Researcher: What surface of the target, a PepSY domain-containing protein from Capnocytophaga, does this nanobody cover?

Modeller: It lies across a broad face of strands and loops and reaches a helix near the C-terminus. The structures and binding effects come from prediction, so they are plausible guesses and not measurements.

Researcher: The target sequence is: MKHLLFTAFLLLGAFSNAQTKIIVPHPETGREMFYFNEEPYKDWELKYQYSRRSAKTGELLFIKTLAGSSGYVKIAEYDDSLQITEVSYHTSKEYAFVYNKEKLLEEVTSYFQTLPIGVWKEYNDKGEVTKENDMDKQYKMSIDCLMQIMKERYDIDLIKDPVSVLYTEKTRPIYIVTYSYGPYTSRWITIDVNTGETLFDKCLSGDDFYEYEEQIYRPK

The starting nanobody is: QVQLQESGGGLVQPGGSLRLSCAASGRTVNPLYASWFRQAPGKEREFVATAFRYTNTPFYADSVQGRFTVSRDNAKNTVYLQMNSLKPEDTAVYYCAIALTSPGGGIKRYWGQGTQVTVSS

The two are predicted to dock like this:
Amino acid sequence: MKHLLFTAFLLLGAFSNAQTKIIVPHPETGREMFYFNEEPYKDWELKYQYSRRSAKTGELLFIKTLAGSSGYVKIAEYDDSLQITEVSYHTSKEYAFVYNKEKLLEEVTSYFQTLPIGVWKEYNDKGEVTKENDMDKQYKMSIDCLMQIMKERYDIDLIKDPVSVLYTEKTRPIYIVTYSYGPYTSRWITIDVNTGETLFDKCLSGDDFYEYEEQIYRPK
Amino acid sequence: QVQLQESGGGLVQPGGSLRLSCAASGRTVNPLYASWFRQAPGKEREFVATAFRYTNTPFYADSVQGRFTVSRDNAKNTVYLQMNSLKPEDTAVYYCAIALTSPGGGIKRYWGQGTQVTVSS
């Protein structure tokens, strides 16, 4: 049986003038992120809570860390802003969402471990992008390419394995992959970003690490 | 902007143990690694141990191997130094440091104010 309610169709015209809600989707889940919202984390376990006022600046800092099944979130409150930092247990990727004092999204950043990745965005109070920086462009060889090299050559999974990844262009563009090789030593593997060739593969003690780190990351 | 707070120092007898803590706070802090250094009176600061954010096994100076254990709790932005079998030679001010990478590949280190460890009978 076909039943048409003309009253319902006539009301659709009135709804067509409603202002569109501002939506800024989460880069991975699509969840709305423009408005500060703790509801997604309400049933997560409180693992850590801290507050203090800086002796130098007088600024209040309140931090809580909530744990879920796939990761944890750090929610930080300052006098003039809030920040959500999402950390996955199953990836090396992190997202930071910075909110202004009106609790509107101001900035989104993302990282592979500590290395800036992805498109970083800044927003105005209408949810419009005002600045974009493609942080992937700074890496002449992509981190994805590095992942392939490390898996094929060394059977190292940069996401699953407990390794650290460093990047520098100070003397030449290199990636460094390091992890514990024994109780007091670490393996250091250096990959030339331009050629993909292994430049260095050695086990270092703690004292050797400090000297090696100074040579690579000097100058200030 | 980045603030480090060490705690856990004190006076202990030889053979005793102490646990140092270093809590990091500040806006948008994602350190690559955290380290412990120490400085005895009249001596240069020396490396003790380093814990990376994304590995589970740290590095140690040869002088503390087998006696000290560094660990990291990323959810709390806190690094620990468990010091066992303490010797008078371990007497020093212990400093926590974190390392941040910058665009272009440099490292910038931020230092705590230090905590005194004294090992004497």

Numbering runs sequentially along each chain, with no antibody scheme. In the binder's CDR1 and CDR2, what does L32I/T50P do?

Modeller: Leu32 rests against target Thr114 and Leu166, and Thr50 against target Phe209. The pair gives a large predicted loss, so the starting design remains the current lead. No reliable binding pose emerges. Proline removes a backbone NH and may disturb the strand, though isoleucine's different branching could also contribute.

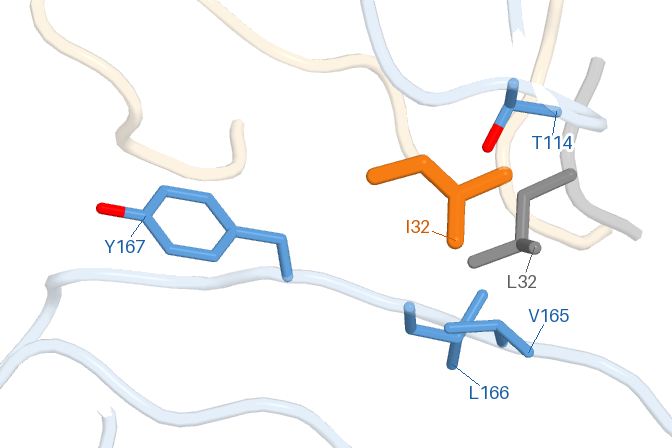
L32I is shown near target Thr114 and Leu166, with the old side chain gray, the new one orange and target residues blue. Throughout, dashed lines are the polar contacts of just the one model drawn; the description keeps to bonds found in a majority of the models.

Researcher: What about Y54R/T101Y?

Modeller: In CDR2, Tyr54 hydrogen-bonds to target Glu94, leans on Gln113 and pairs backbones with Val163. Thr101 in CDR3 only grazes target Thr114. The modelled interaction gets stronger, and this candidate becomes the current lead. Arg54 keeps the Gln113 contact and bonds to the target backbone at Ile159, Asp161 and Val163. Tyr101 lies against target Thr114, Leu115 and Pro116 and bonds to the Tyr167 backbone. Arginine's several donors suit exposed carbonyls, and tyrosine reaches farther than threonine, so either or both may help.

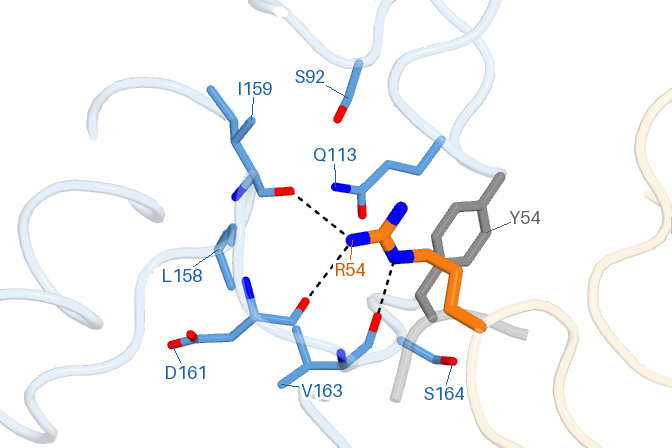
Y54R is shown with target Gln113, Ile159, Asp161 and Val163.

Researcher: How does T57G/S102T fare?

Modeller: Thr57 in CDR2 makes a backbone hydrogen bond with target Ser180, while Ser102 in CDR3 brushes target Met135. Predicted binding is about the same, and neither change is kept. Gly57 only skims target Ser180 and Ser186, and Thr102 skims Gln138, suggesting that the Ser180 bond is dispensable.

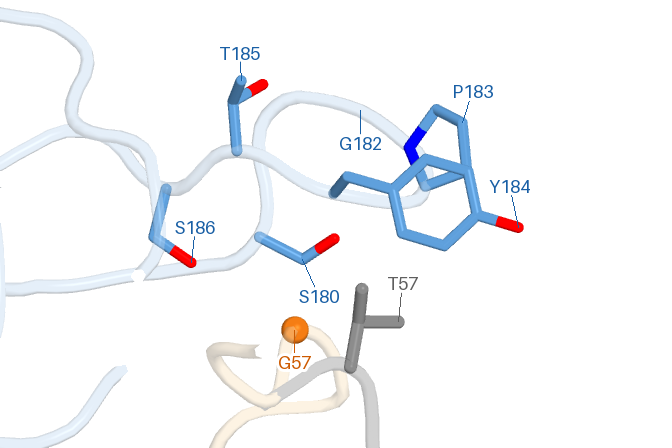
T57G is shown beside target Ser180 and Ser186.

Researcher: And V29F/A99T/I107L?

Modeller: Val29 in CDR1 lightly touches target Gln83, Ala96, Thr109 and Tyr111. In CDR3, Ala99 sits against target Tyr217, and Ile107 against Ile216 and Tyr217. This is a better predicted binder and takes over as the current lead. Phe29 finds no consistent partner, Thr99 hardly reaches Tyr217, and Leu107 stays on it, which does not explain the gain. Binder Tyr33 and Phe47 pick up target Phe209 and Gly206 respectively, so a shift in seating may be involved.

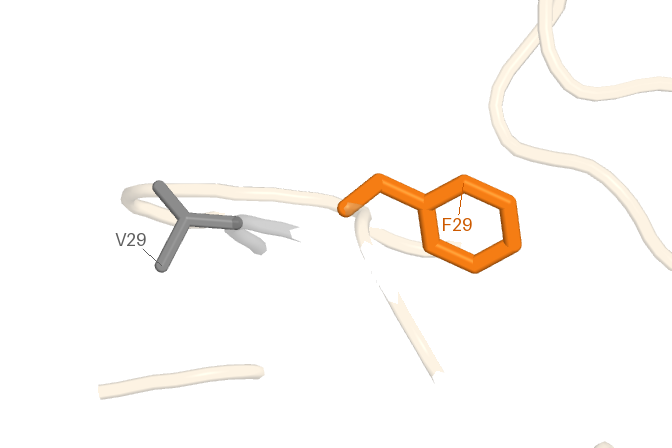
V29F is shown with the old binder laid onto the new pose and no target residue near enough to draw.

Researcher: What happens with F52L/S102F?

Modeller: Phe52 in CDR2 nestles among target Ser164, Leu166, Trp188 and Phe209, and Ser102 is at the edge of target Met135. The changes are expected to reduce affinity and are dropped. Leu52 retains only Ser164, Phe102 has no stable contact, and binder Tyr33 and Phe47 lose target Phe209. Leucine probably fills this aromatic patch less well than a flat ring, though Phe102 may share the cost.

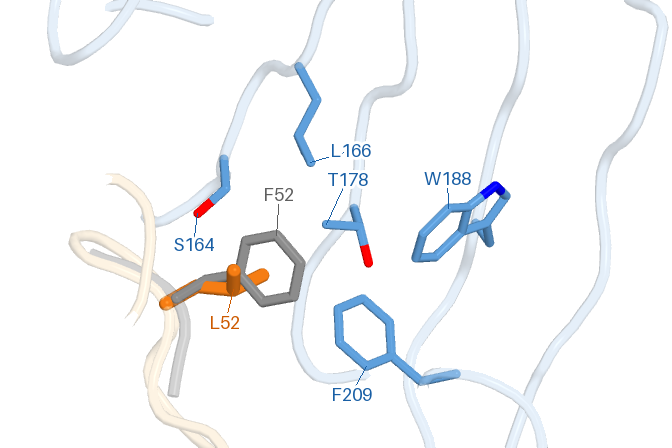
F52L is shown among target Ser164, Leu166, Trp188 and Phe209.

Researcher: How does Y101W/R109I compare?

Modeller: Tyr101 covers target Thr114 to Pro116 and bonds to the Tyr167 backbone. Arg109 in CDR3 forms a salt bridge with target Glu213 and contacts Tyr217 and Pro219. The candidate is far inferior by the score, so the current lead stands. Its placement on the target is uncertain. Tryptophan is bulkier and lacks the hydroxyl, while isoleucine cannot pair with glutamate, and either could be responsible.

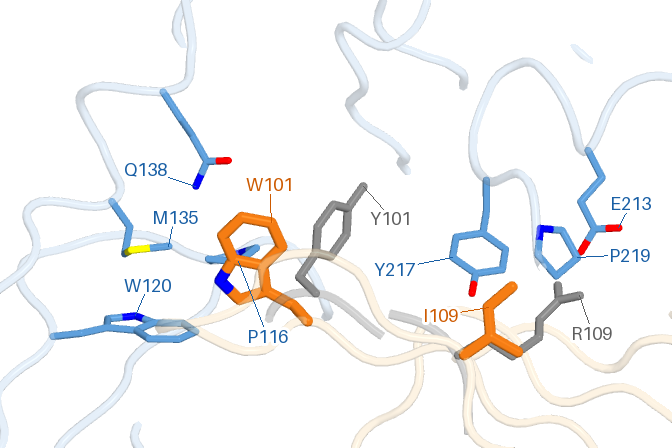
Y101W/R109I is laid onto the earlier design's pose, with target Pro116, Trp120, Glu213 and Tyr217.

Researcher: What does Y101G/L107M do?

Modeller: Tyr101 has those same contacts, and Leu107 rests on target Tyr217. The modelled interaction gets much weaker, and both changes are discarded. Gly101 scarcely meets target Pro116, whereas Met107 keeps Tyr217 and adds Leu166. Losing the ring and its hydrogen bond is the likelier cause, and glycine may also loosen CDR3.

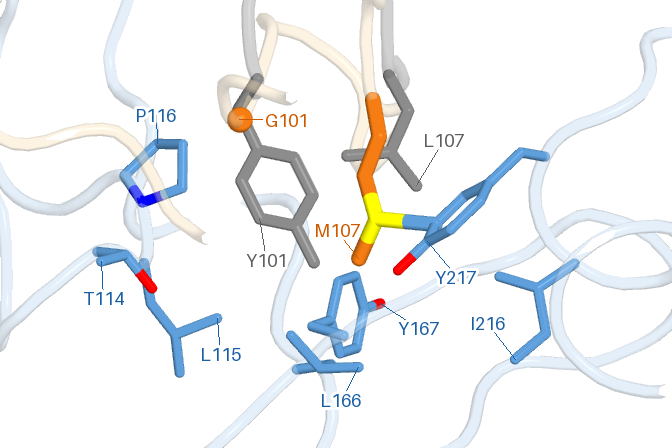
Y101G/L107M is shown with target Pro116, Leu166, Tyr167 and Tyr217.

Researcher: What about F52V/F59Q/Y101L?

Modeller: Phe59 in CDR2 spans target Ser186, Trp188, Leu204, Gly206 and Phe209. Phe52 shares Trp188 and Phe209, and Tyr101 covers the target's Pro116 loop. A large predicted loss follows, leaving the current lead in place. No dependable pose forms. Removing three rings plausibly strips away too much packing, but their separate costs are unknown.

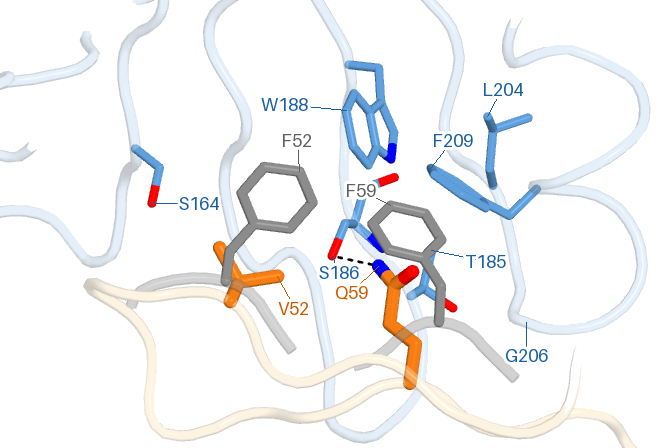
F59Q and F52V are shown around target Ser186, Trp188 and Phe209.

Researcher: And L32I/R54M/K108L?

Modeller: Leu32 contacts target Thr114 and Leu166. Arg54 bonds to target Gln113 and the backbone of Leu158, Ile159, Asp161 and Val163, while Lys108 in CDR3 just brushes target Tyr217. This is a much poorer predicted binder and is set aside. It has no trustworthy pose. Methionine cannot donate arginine's hydrogen bonds, but L32I appears in both this and an earlier large loss, so it is suspect too.

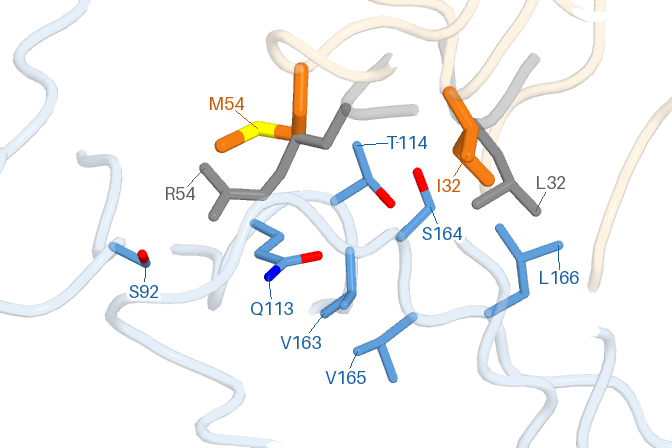
R54M and L32I are shown with target Gln113, Thr114, Val163 and Leu166.

Researcher: How does P31Y/T50E/F52P come out?

Modeller: Pro31 in CDR1 grazes target Thr114, while Thr50 and Phe52 both press on target Phe209. The combination is expected to reduce affinity sharply and is not kept. Where it would sit is unclear. A charge beside a hydrophobic patch and a proline in place of an aromatic ring both look costly, and Tyr31 cannot be judged separately.

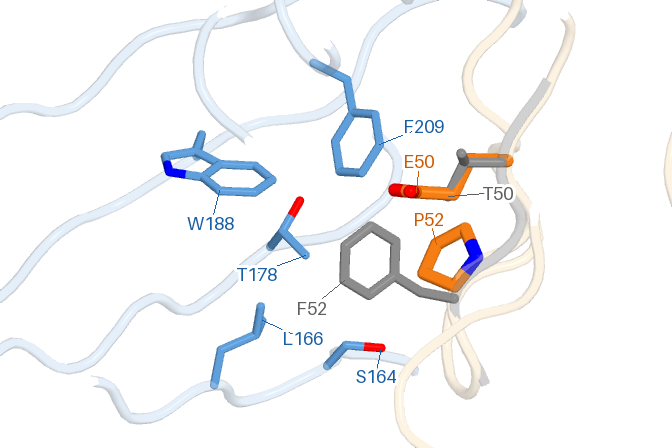
F52P and T50E are laid onto the earlier design's pose, near target Leu166, Trp188 and Phe209.

Researcher: What is the effect of G26Y/R54Q/L107G?

Modeller: Gly26 in CDR1 bonds through its backbone to target Tyr78. Arg54 ties into the target's Leu158 to Val163 loop, and Leu107 lies on target Tyr217. Predicted binding falls steeply, so the current lead stays. Tyr26 has no lasting contact, Gln54 merely rests on target Gln113, and Gly107 hardly touches Tyr217. Glutamine seems too short for the loop's carbonyls, but all three sites lose something.

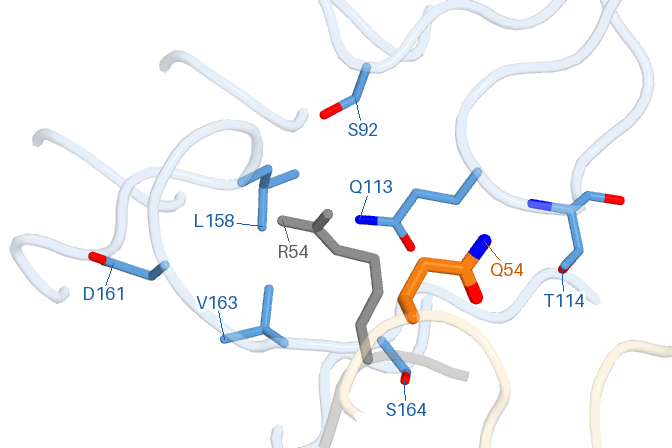
R54Q is shown with target Gln113, Leu158, Asp161 and Val163.

Researcher: What about P31V/P103S?

Modeller: Pro31 is in slight contact with target Thr114, and Pro103 in CDR3 sits on target Trp120. The result is a predicted gain, making this the current lead. Val31 still only grazes Thr114, while Ser103 keeps Trp120 and adds a backbone hydrogen bond to target Asn133. Binder Phe29 now settles against target Gln83 and Val98, although binder Asn30 and Tyr101 lose Thr114. Releasing the prolines may let the loops fit better, but neither change is tested alone.

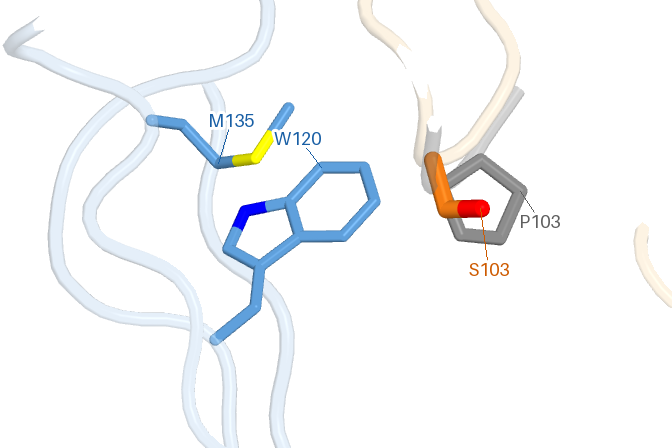
P103S is shown beside target Trp120 and Met135.

Researcher: How does N30G/T57I do?

Modeller: Asn30 in CDR1 leans on target Tyr111, and Thr57 hydrogen-bonds to target Ser180. The modelled interaction is essentially unchanged, and the current lead is retained. Gly30 makes only faint contacts, while Ile57 rests against target Thr178 and Tyr179. Given the similar result with glycine there, position 57 looks tolerant.

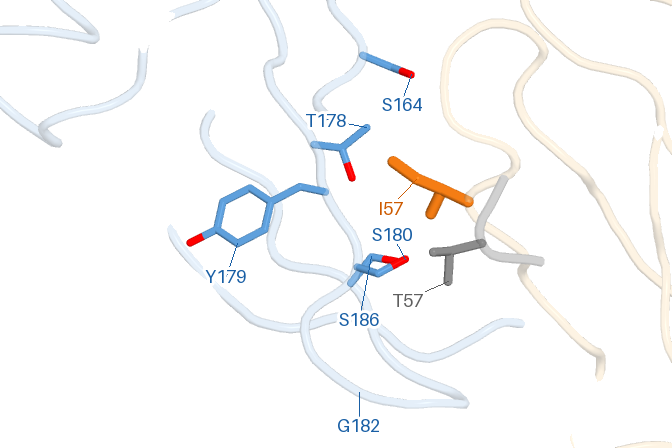
T57I is shown with target Thr178, Tyr179 and Ser180.

Researcher: And R27N/P58I/Y101A?

Modeller: Arg27 in CDR1 forms a salt bridge with target Glu107, and Pro58 in CDR2 skims target Pro183. Tyr101 contacts target Leu115, Pro116 and the Tyr167 backbone. The candidate is inferior by the score and goes no further. Asn27 bonds to target Gln83 instead, Ile58 brushes Ser180 and Ser186, and Ala101 scarcely reaches Thr114 and Pro116. The missing charge pair and the missing ring could each contribute.

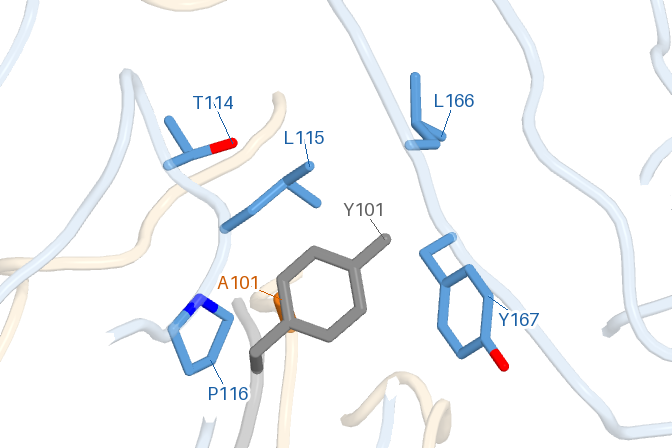
Y101A is shown with target Thr114, Leu115, Pro116 and Tyr167.

Researcher: What does Y101F/G105Q do?

Modeller: Tyr101 has the contacts just described, and Gly105 in CDR3 lightly touches target Met135 and Gln138. The modelled interaction gets weaker, so neither change carries forward. Phe101 lies against target Pro116 and Met135 without the Tyr167 bond, and Gln105 finds no regular partner. That suggests the hydroxyl matters, although replacing glycine could also strain the loop.

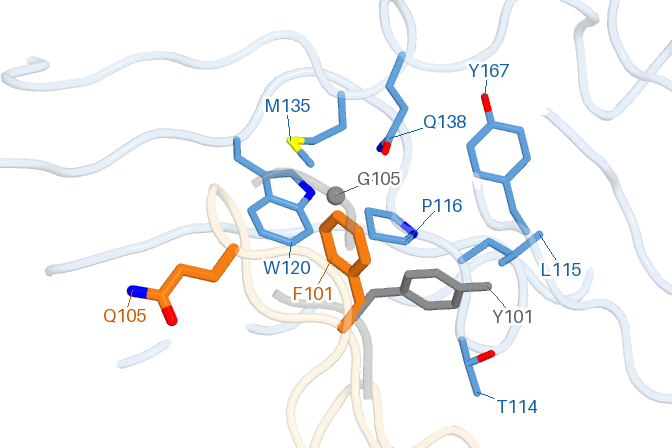
Y101F/G105Q is shown with target Pro116, Met135, Gln138 and Tyr167.

Researcher: How about R54N/L107N?

Modeller: Arg54 bonds to target Gln113 and the backbone of the Leu158 to Val163 loop. Leu107 rests on target Tyr217 and Pro219 and pairs backbones with Lys220. The predicted loss is large, and the current lead holds. Asn54 only brushes target Ser164, Asn107 keeps just Tyr217, and binder Tyr101 loses its bond to target Tyr167. Asparagine is probably too short at 54 and may be too polar at 107.

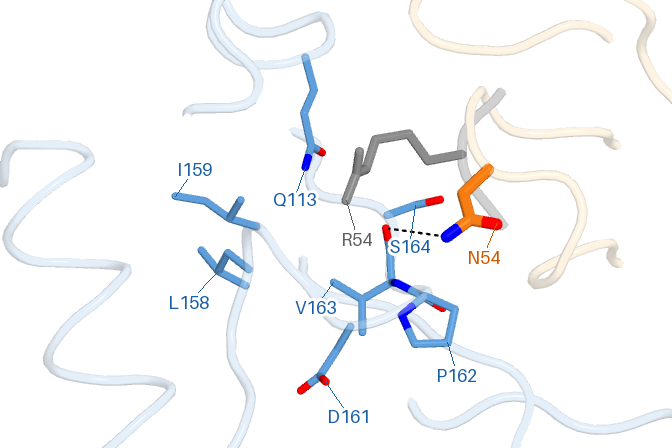
R54N is shown with target Gln113, Asp161, Val163 and Ser164.

Researcher: Which design is best overall?

Modeller: The one carrying V29F/P31V/Y54R/A99T/T101Y/P103S/I107L is a far better predicted binder than the start, and its interface is modelled with confidence.

Its sequence is: QVQLQESGGGLVQPGGSLRLSCAASGRTFNVLYASWFRQAPGKEREFVATAFRRTNTPFYADSVQGRFTVSRDNAKNTVYLQMNSLKPEDTAVYYCAITLYSSGGGLKRYWGQGTQVTVSS

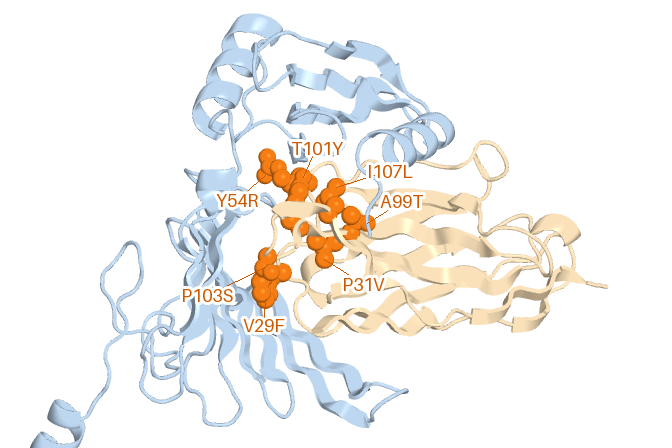
The final complex shows the target in pale blue, the binder in pale orange and the side chains that differ from the start as orange spheres.

Researcher: What does this target want from a binder?

Modeller: Every candidate combines changes, so single positions are judged by inference. The predictions favor aromatic rings at binder 52 and 59 against the target's Trp188 and Phe209 patch, supported by Tyr33, Phe47 and Thr50. They favor a long hydrogen-bond donor, arginine, at 54 for the target's Leu158 to Val163 backbone, and tyrosine at 101 to cover target Pro116 and bond to Tyr167.

Around these, the preferred binder has leucine at 32 and 107, and arginines at 27 and 109 facing target Glu107 and Glu213. Replacing the prolines at 31 and 103 together is favorable, and position 57 allows variety. The predictions argue against proline or a negative charge by the aromatic patch, smaller side chains at 52, shorter neutral ones at 54, and giving up Tyr101, even for another ring.